User: The target is riboflavin kinase.
Target sequence: MLSGSWPTHGEVGHHDYGDVRYLIWVVPYRGGVGVAEFMEFTGLVASGLGRAHVFMAQDHYQNQFKPLLGSGAWPGTLNIELDDSAHDAWQAIRIASGLPAESTNITCDAEMFRIDGFEREGRSFGGATAMLATLYVGDGLSESVAVLLPDLTRHKDVMELISSRFLREALGLTDGDSVRVVVS
Starting nanobody, numbered sequentially along its chain: QVQLVESGGGLVQAGGSLRLSCAASGFTEPIILVWWYRQAPGKEREWVAAISISGGNTWYADSVKGRFTISRDNAKNTVYLQMNSLKPEDTAVYYCNVSTIGGGELVKEYWGQGTQVTVSA

Co-folded model of the target and the binder:
């Protein structure tokens, strides 16, 4: 394990292509390596606070989820507590989304979509960054999803997934189940 | 005082139809999301359908897709569940659930008392 004097990476979202990085799984073709390997995440299904469904159901958010998912998002998130092995890649995503994060040598090339917030009657409802992904469960079960990363998130290593379907029902998931997410 | 009143339940033969109503009154905070849930004897309560208050978005459990339709009538402040092609396994008490967002972004949920639906073979 070493990322000695190998190339460095630019900051994500700034289009700084001069920086580069390394490690065992880095190959000469940067675009292909970054997208394919650093975008895979493993973790365990976990319960959240149970409030997301009401905020997500508001039309302002649903109108922005429809182009991303092909239909409205089921009002709720599937929360994934990420494994330690996913930490550095998750920091790269947080940096690219404009969130506070620990430094990492990984560069995120995922396509990111902006979900704008809004104000209503003096109340402010925050925005988020979304990324398309595939959720894999066991052998052969998968579902197209989006990763939702709210601007005001207090989570550090929890990935929130949205879908047009109720993912727990669609995939037979319960808390503690192991899953794998591949961000496109 | 906030109240949710379900009605429209009853006894019906398999293949029949019923329309449930959930009439909301006394709300001073914006209603955002309305659900229908059901609970059969000896089973846990399960979601059936949901509608955003604007009516722009609806969601259905897989077990009822194509048979049930959720809708709203803003003039009457009422949400409906049209249940067609009823099966004995649809037998349950059906509950209306309403979510609001109030001051301080406080989320509140309200439940109705339920209406019995019985589908005979």
């Amino acid at each position: 394990m070493l990322s000695g004097s190998w190339p460095t990476h630019g900051e994500v979202g700034h289009h700084d292509y001069g920086d580069v990085r390394y490690l065992i799984w880095v190959v000469p073709y940067r675009g292909g390596v970054g997208v394919a390997e650093f975008m895979e995440f493993t973790g365990l299904v976990a319960s959240g606070l149970g409030r997301a469904h009401v905020f997500m159901a508001q039309d302002h958010y649903q109108n922005q989820f429809k182009p991303l998912l092909g239909s409205g998002a089921w009002p709720g998130t599937l929360n994934i507590e990420l494994d330690d092995s996913a930490h550095d890649a998750w920091q790269a995503i947080r940096i690219a989304s404009g969130l506070p994060a620990e430094s990492t040598n990984i560069t995120c090339d995922a396509e990111m979509f902006r979900i704008d917030g809004f104000e209503r009657e003096g109340r402010s409802f925050g925005g988020a960054t979304a990324m398309l992904a595939t959720l894999y469960v066991g052998d052969g079960l998968s579902e197209s999803v989006a990763v939702l990363l709210p601007d005001l998130t207090r989570h550090k290593d929890v990935m929130e997934l949205i879908s047009s379907r109720f993912l727990r029902e669609a995939l037979g998931l319960t808390d503690g189940d192991s899953v794998r997410v591949v961000v496109s | 005082q906030v109240q949710l009143v379900e009605s429209g339940g009853g006894l019906v033969q398999a293949g029949g139809s019923l329309r449930l109503s959930c009439a909301a009154s006394g709300f001073t905070e914006p209603i955002i999301l309305v659900w229908w849930y059901r609970q059969a004897p000896g089973k846990e309560r399960e979601w059936v359908a949901a509608i955003s208050i604007s009516g722009g978005n609806t969601w259905y459990a897989d077990s009822v897709k194509g048979r049930f339709t959720i809708s709203r009538d803003n003039a009457k402040n009422t949400v409906y569940l049209q249940m067609n092609s009823l099966k004995p396994e649809d037998t349950a008490v059906y509950y209306c659930n309403v979510s609001t967002i109030g001051g301080g972004e406080l989320v509140k949920e309200y439940w109705g008392q339920g209406t019995q639906v019985t589908v005979s073979a």

Expert: All structures and binding outcomes here come from computed predictions of the interface, with nothing measured.

User: What happens with valine in place of both Ile32 in CDR1 and Ser54 in CDR2?

Expert: The pair is predicted to be tolerated, with no real change, so the starting design remains the parent sequence. Val32 still touches target Val54 but no longer reaches Ala57. Valine lacks serine's hydroxyl, so the hydrogen bond to target Asp59 also goes, apparently at little cost.

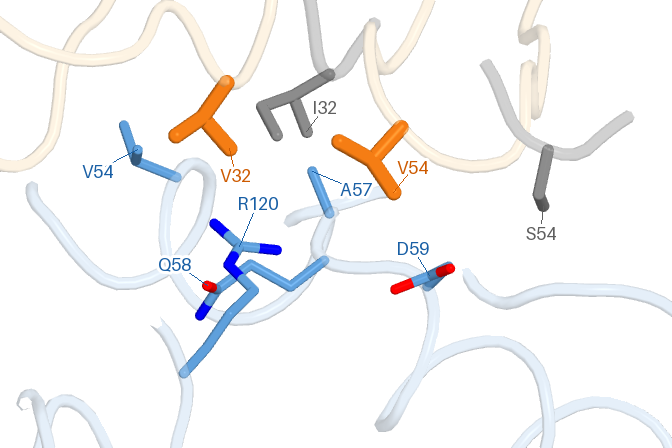
Valines at binder positions 32 and 54 near target Val54, Ala57 and Asp59, with old side chains gray, new ones orange and target residues blue. Here and below, any dashes link polar atoms that lie close in one sampled model; the description keeps to bonds found in a majority of the models.

User: What about asparagine in place of Ser52 in CDR2, with aspartate in place of Glu105 in CDR3?

Expert: This candidate ranks better and becomes the parent sequence. Ser52 only grazes the target, whereas the longer asparagine hydrogen-bonds to target Asp59 and the backbone of Ala57. Asp105 rests against target Phe55, as glutamate does. The new bonds may explain the gain, though neither mutation is tested alone.

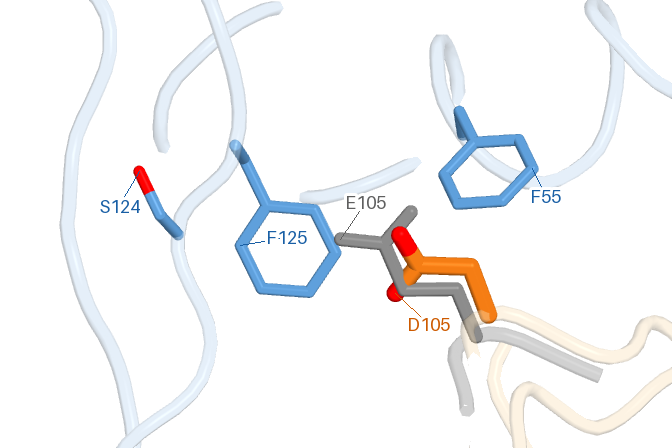
Aspartate in place of binder Glu105, beside target Phe55 and Phe125.

User: Threonine in place of Ser54 and methionine in place of Gly55, both in CDR2?

Expert: Together they are predicted to be severely damaging. Met55 adds contact with target Asp59 and Gln62, but Thr54 loses serine's hydrogen bond to Asp59. The binder's Asn52 and Trp59 also lose their bonds to target Asp59 and Ala73, respectively. Added bulk where there was a glycine may unsettle the loop.

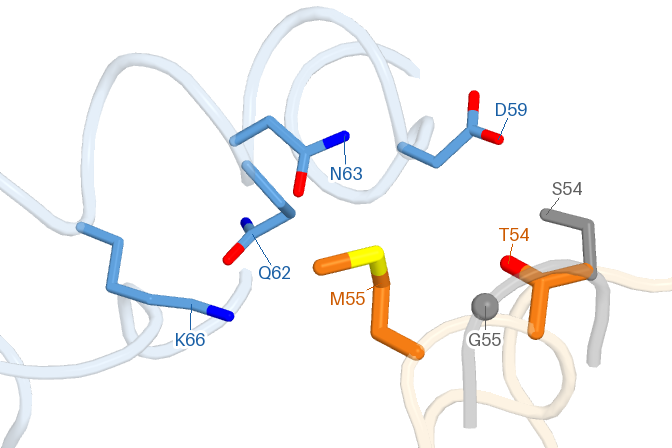
Binder Thr54 and Met55 near target Asp59 and Gln62.

User: In CDR3, how do leucine in place of Ser99 and alanine in place of Ile101 fare?

Expert: They are expected to reduce affinity. Leu99 touches target Val54, as serine does. Ala101 retains a backbone hydrogen bond to target Arg123 but gives up isoleucine's packing against Val54, Phe55 and Gln58. A methyl group is probably too small to cover this largely nonpolar patch.

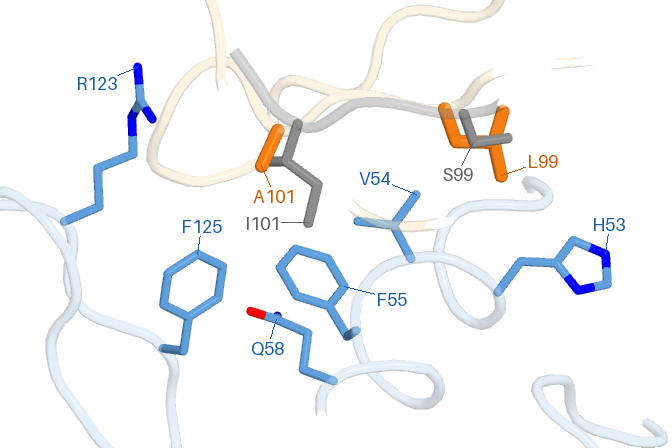
Binder Leu99 and Ala101 with target Val54, Phe55, Gln58 and Arg123.

User: And aspartate in place of Ser54, with leucine in place of Ile101?

Expert: This pair comes out ahead in the prediction and joins the parent sequence. Leu101 keeps isoleucine's packing on target Val54, Phe55 and Gln58 and also reaches Phe125. Asp54 trades a hydrogen bond for an unfavorable-looking approach to the like-charged target Asp59, which now bonds to binder Asn57 instead of Asn52. Fuller nonpolar packing is a plausible benefit, but the two effects cannot be separated.

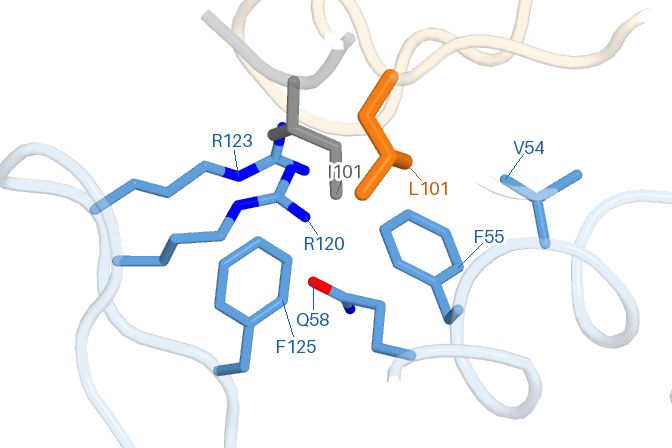
Leucine in place of binder Ile101, among target Val54, Phe55, Gln58 and Phe125.

User: What of valine in place of Asn57 in CDR2 and isoleucine in place of Gly102 in CDR3?

Expert: The candidate is less likely to bind, by the model. Valine cannot reproduce asparagine's hydrogen bonds to target Asp59 and Lys66, and Ile102 loses glycine's backbone bond to target Arg123. Both new side chains make only glancing contact, so little seems to repay those losses.

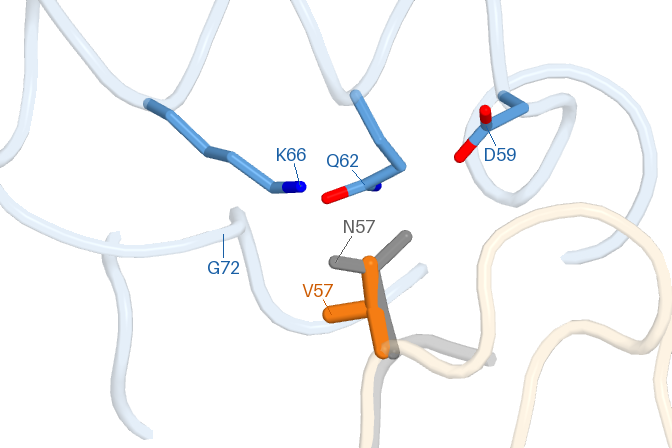
Valine in place of binder Asn57, near target Asp59, Gln62 and Lys66.

User: Suppose we put valine in place of Leu33 in CDR1 and serine back in place of Asn52.

Expert: That ranks worse than the parent sequence. Leucine spans target His53, Ala57 and Pro75, while the shorter valine reaches only Ala57. Ser52 stays against that alanine but loses the hydrogen bond to its backbone. Either shortening could be responsible.

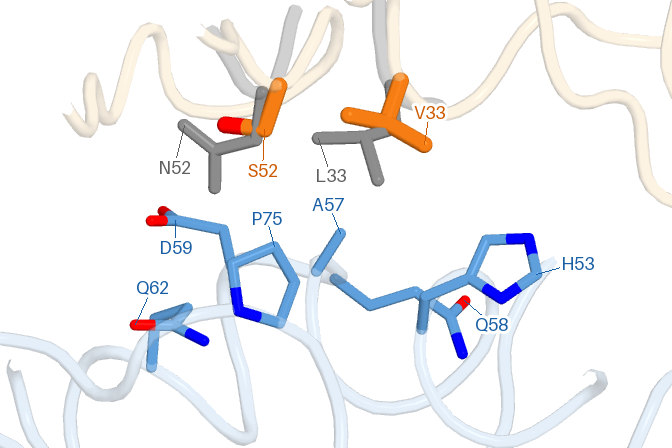
Binder Val33 and Ser52 with target His53, Ala57 and Pro75.

User: Tyrosine in place of Leu33, with leucine in place of Ser99?

Expert: This is expected to reduce affinity sharply. No reliable bound arrangement emerges, so the new contacts are unknown. In the parent sequence, Leu33 sits among target His53, Ala57 and Pro75, and Ser99 lies against Val54. Larger side chains may crowd this helix face.

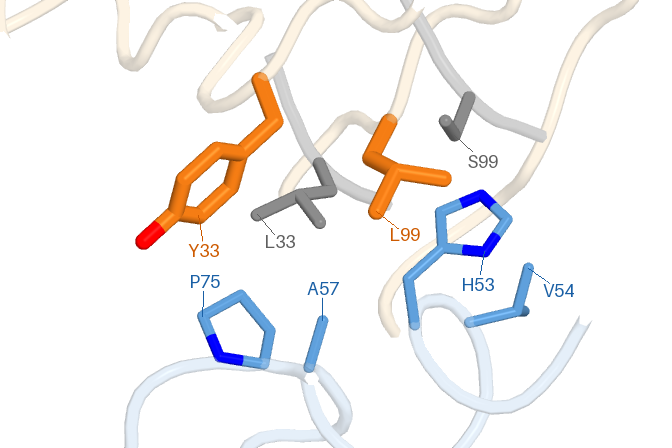
Binder Tyr33 and Leu99 with target His53, Val54, Ala57 and Pro75.

User: How about serine in place of Trp59 in CDR2 and tyrosine in place of Asp105?

Expert: The candidate falls far behind in the prediction, and its placement on the target is uncertain. Trp59 normally covers target Gln62, Ala73, Trp74 and Pro75 and hydrogen-bonds to the Ala73 backbone. Asp105, in the current parent sequence, forms salt bridges with target Arg51 and Arg154. Removing both a broad ring and a complementary charge plausibly costs two anchors.

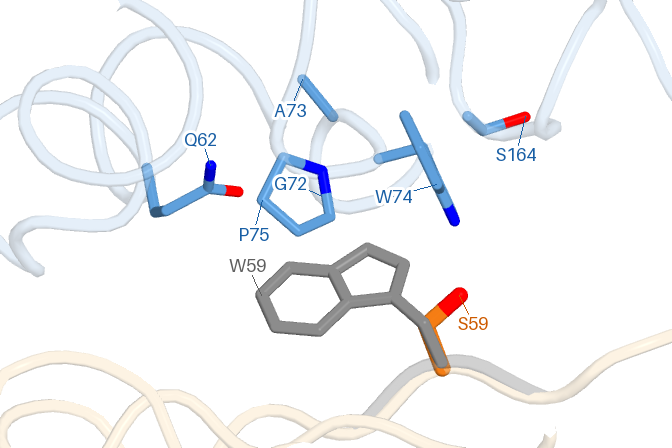
Serine in place of binder Trp59 near target Ala73, Trp74 and Pro75, with the variant laid onto the earlier design's pose.

User: Methionine in place of Ile32, and arginine in place of Thr100 in CDR3?

Expert: These rank about level with the parent sequence, which stays unchanged. Met32 keeps contact with target Val54 and Gln58 but not Ala57. Thr100 only brushes target Val54, and arginine finds no lasting partner, suggesting that position 100 contributes little.

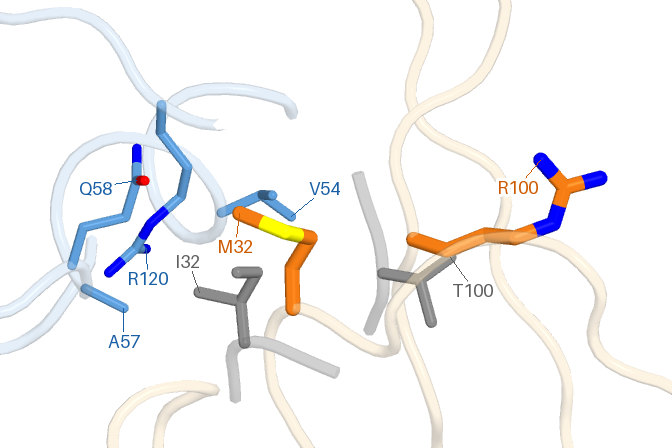
Binder Met32 and Arg100 with target Val54, Ala57 and Gln58.

User: What follows from alanine in place of Leu101 and glutamate in place of Asp105?

Expert: The combination is predicted to be damaging. Alanine abandons leucine's packing on target Val54, Phe55, Gln58 and Phe125. Glutamate keeps the negative charge but loses the salt bridges to target Arg51 and Arg154, perhaps because of its extra length or because the loop shifts without leucine.

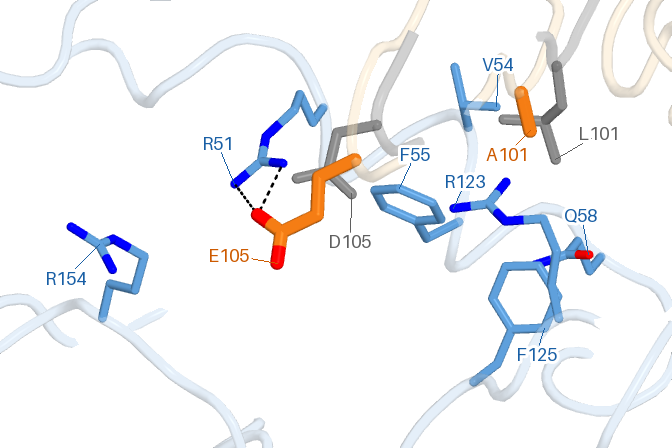
Binder Ala101 and Glu105 with target Arg51, Val54, Phe55, Phe125 and Arg154.

User: Glutamine in place of Trp35 in CDR1, with arginine in place of Gly55?

Expert: By the model, this candidate is much less likely to bind, and it has no dependable docked structure. Trp35 packs against target Trp74 and Pro75, ring surfaces that a polar glutamine would probably cover poorly. Gly55 just skims target Asp59. Arginine would complement that charge but may be too bulky for the loop.

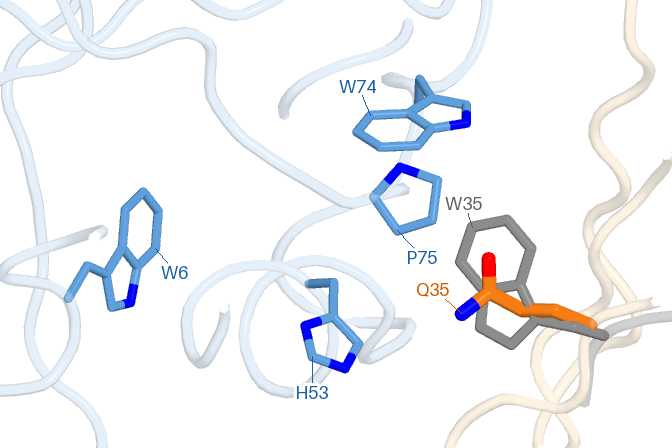
Glutamine in place of binder Trp35, near target His53, Trp74 and Pro75.

User: What about tyrosine in place of Leu33, this time with tryptophan in place of Gly102?

Expert: It ranks far worse, again without a trustworthy pose. Both Tyr33 candidates behave this way, hinting that the space beside target His53, Ala57 and Pro75 cannot take the ring. Tryptophan could also disturb the backbone bond from Gly102 to target Arg123, so the cause remains open.

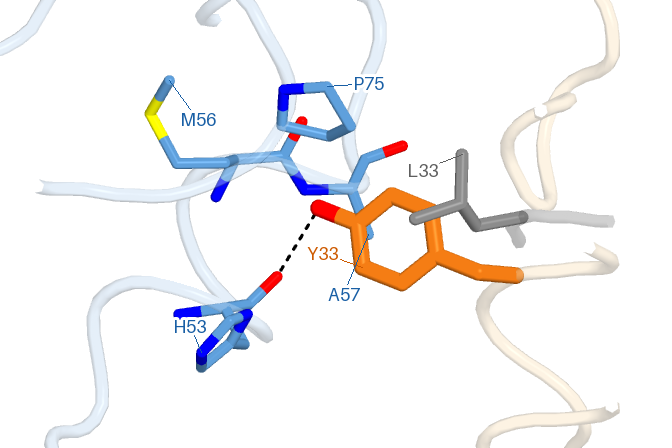
Tyrosine in place of binder Leu33, near target His53, Ala57 and Pro75.

User: Isoleucine in place of Thr100 and serine in place of Leu101?

Expert: A large drop in affinity is expected. Ile100, like threonine, scarcely meets target Val54. Ser101 gains a hydrogen bond to target Arg123 but loses all of leucine's packing, and binder Gly102 lets go of that arginine. As with alanine, a small residue at 101 seems to leave the nonpolar patch uncovered.

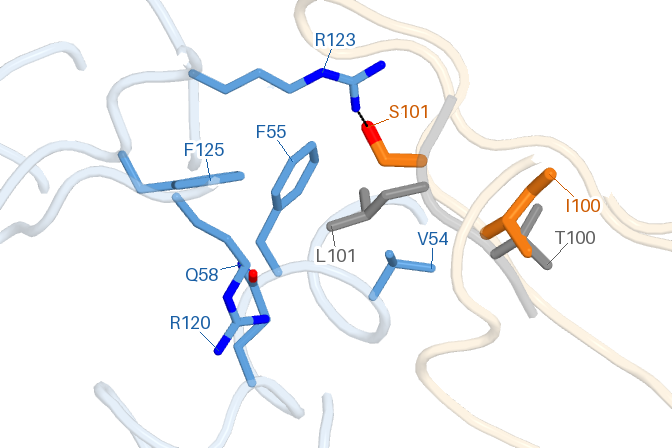
Binder Ile100 and Ser101 with target Val54, Phe55, Arg123 and Phe125.

User: How does tyrosine in place of Trp59 do with isoleucine in place of Asp105?

Expert: The pair is predicted to be highly damaging. Tyr59 preserves packing on target Ala73, Trp74 and Pro75, along with the bond to the Ala73 backbone, but misses Gln62. Ile105 touches target Phe55 and, being uncharged, forfeits the salt bridges to Arg51 and Arg154.

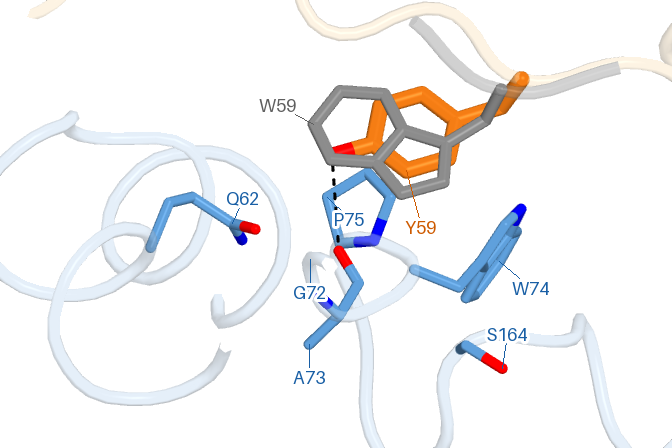
Tyrosine in place of binder Trp59, with target Gln62, Ala73, Trp74 and Pro75.

User: And leucine in place of Ile32, with tyrosine in place of Trp59?

Expert: This comes out far behind in the prediction, even with Asp105 retained. Leu32 loses target Ala57, as the tolerated valine and methionine do, so suspicion falls on Tyr59. It again misses target Gln62, and binder Asn57 loses its bonds to target Asp59 and Lys66. Tryptophan's larger ring may support neighboring contacts, though tyrosine is never tested alone.

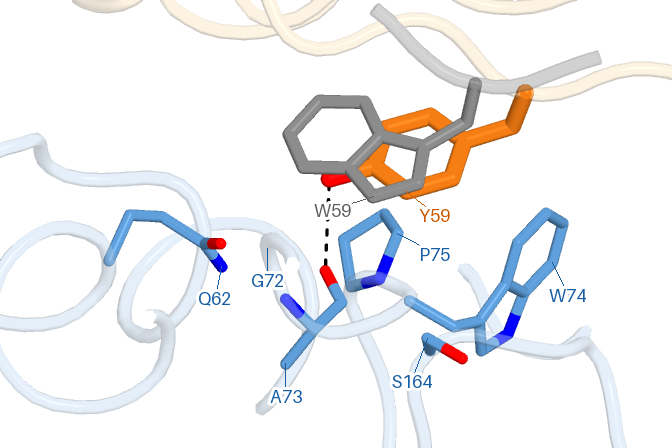
Binder Tyr59, replacing tryptophan, beside target Gln62, Ala73, Trp74 and Pro75.

User: Which design is best overall?

Expert: The parent sequence carrying Asn52, Asp54, Leu101 and Asp105 ranks better than the start and has a confidently predicted interface.
Its sequence: QVQLVESGGGLVQAGGSLRLSCAASGFTEPIILVWWYRQAPGKEREWVAAINIDGGNTWYADSVKGRFTISRDNAKNTVYLQMNSLKPEDTAVYYCNVSTLGGGDLVKEYWGQGTQVTVSA

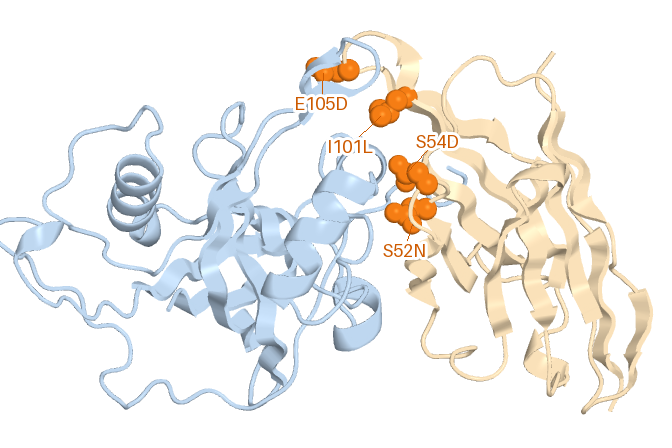
The final complex, with the target pale blue, the binder pale orange and side chains that differ from the start as orange spheres.

User: What does this target want from a binder?

Expert: The predictions favor nonpolar coverage of two neighboring patches. Binder Leu101 covers target Val54, Phe55 and Phe125, while Trp35, Trp59 and framework Trp47 gather around target Trp74. Between them, a medium-sized leucine suits binder position 33.

Around these patches, they favor polar partners: binder Asn52 for the target's Ala57 backbone, Asn57 for its Asp59 and Lys66, Asp105 for its Arg51 and Arg154, and Gly102 for a backbone bond to its Arg123. Binder positions 32 and 100 appear more permissive.

The modelled results argue against small residues at binder position 101, tyrosine at 33, bulk at either Gly55 or Gly102, and replacing Trp35 or Trp59. Because every candidate pairs two mutations, each preference for a single position remains an inference.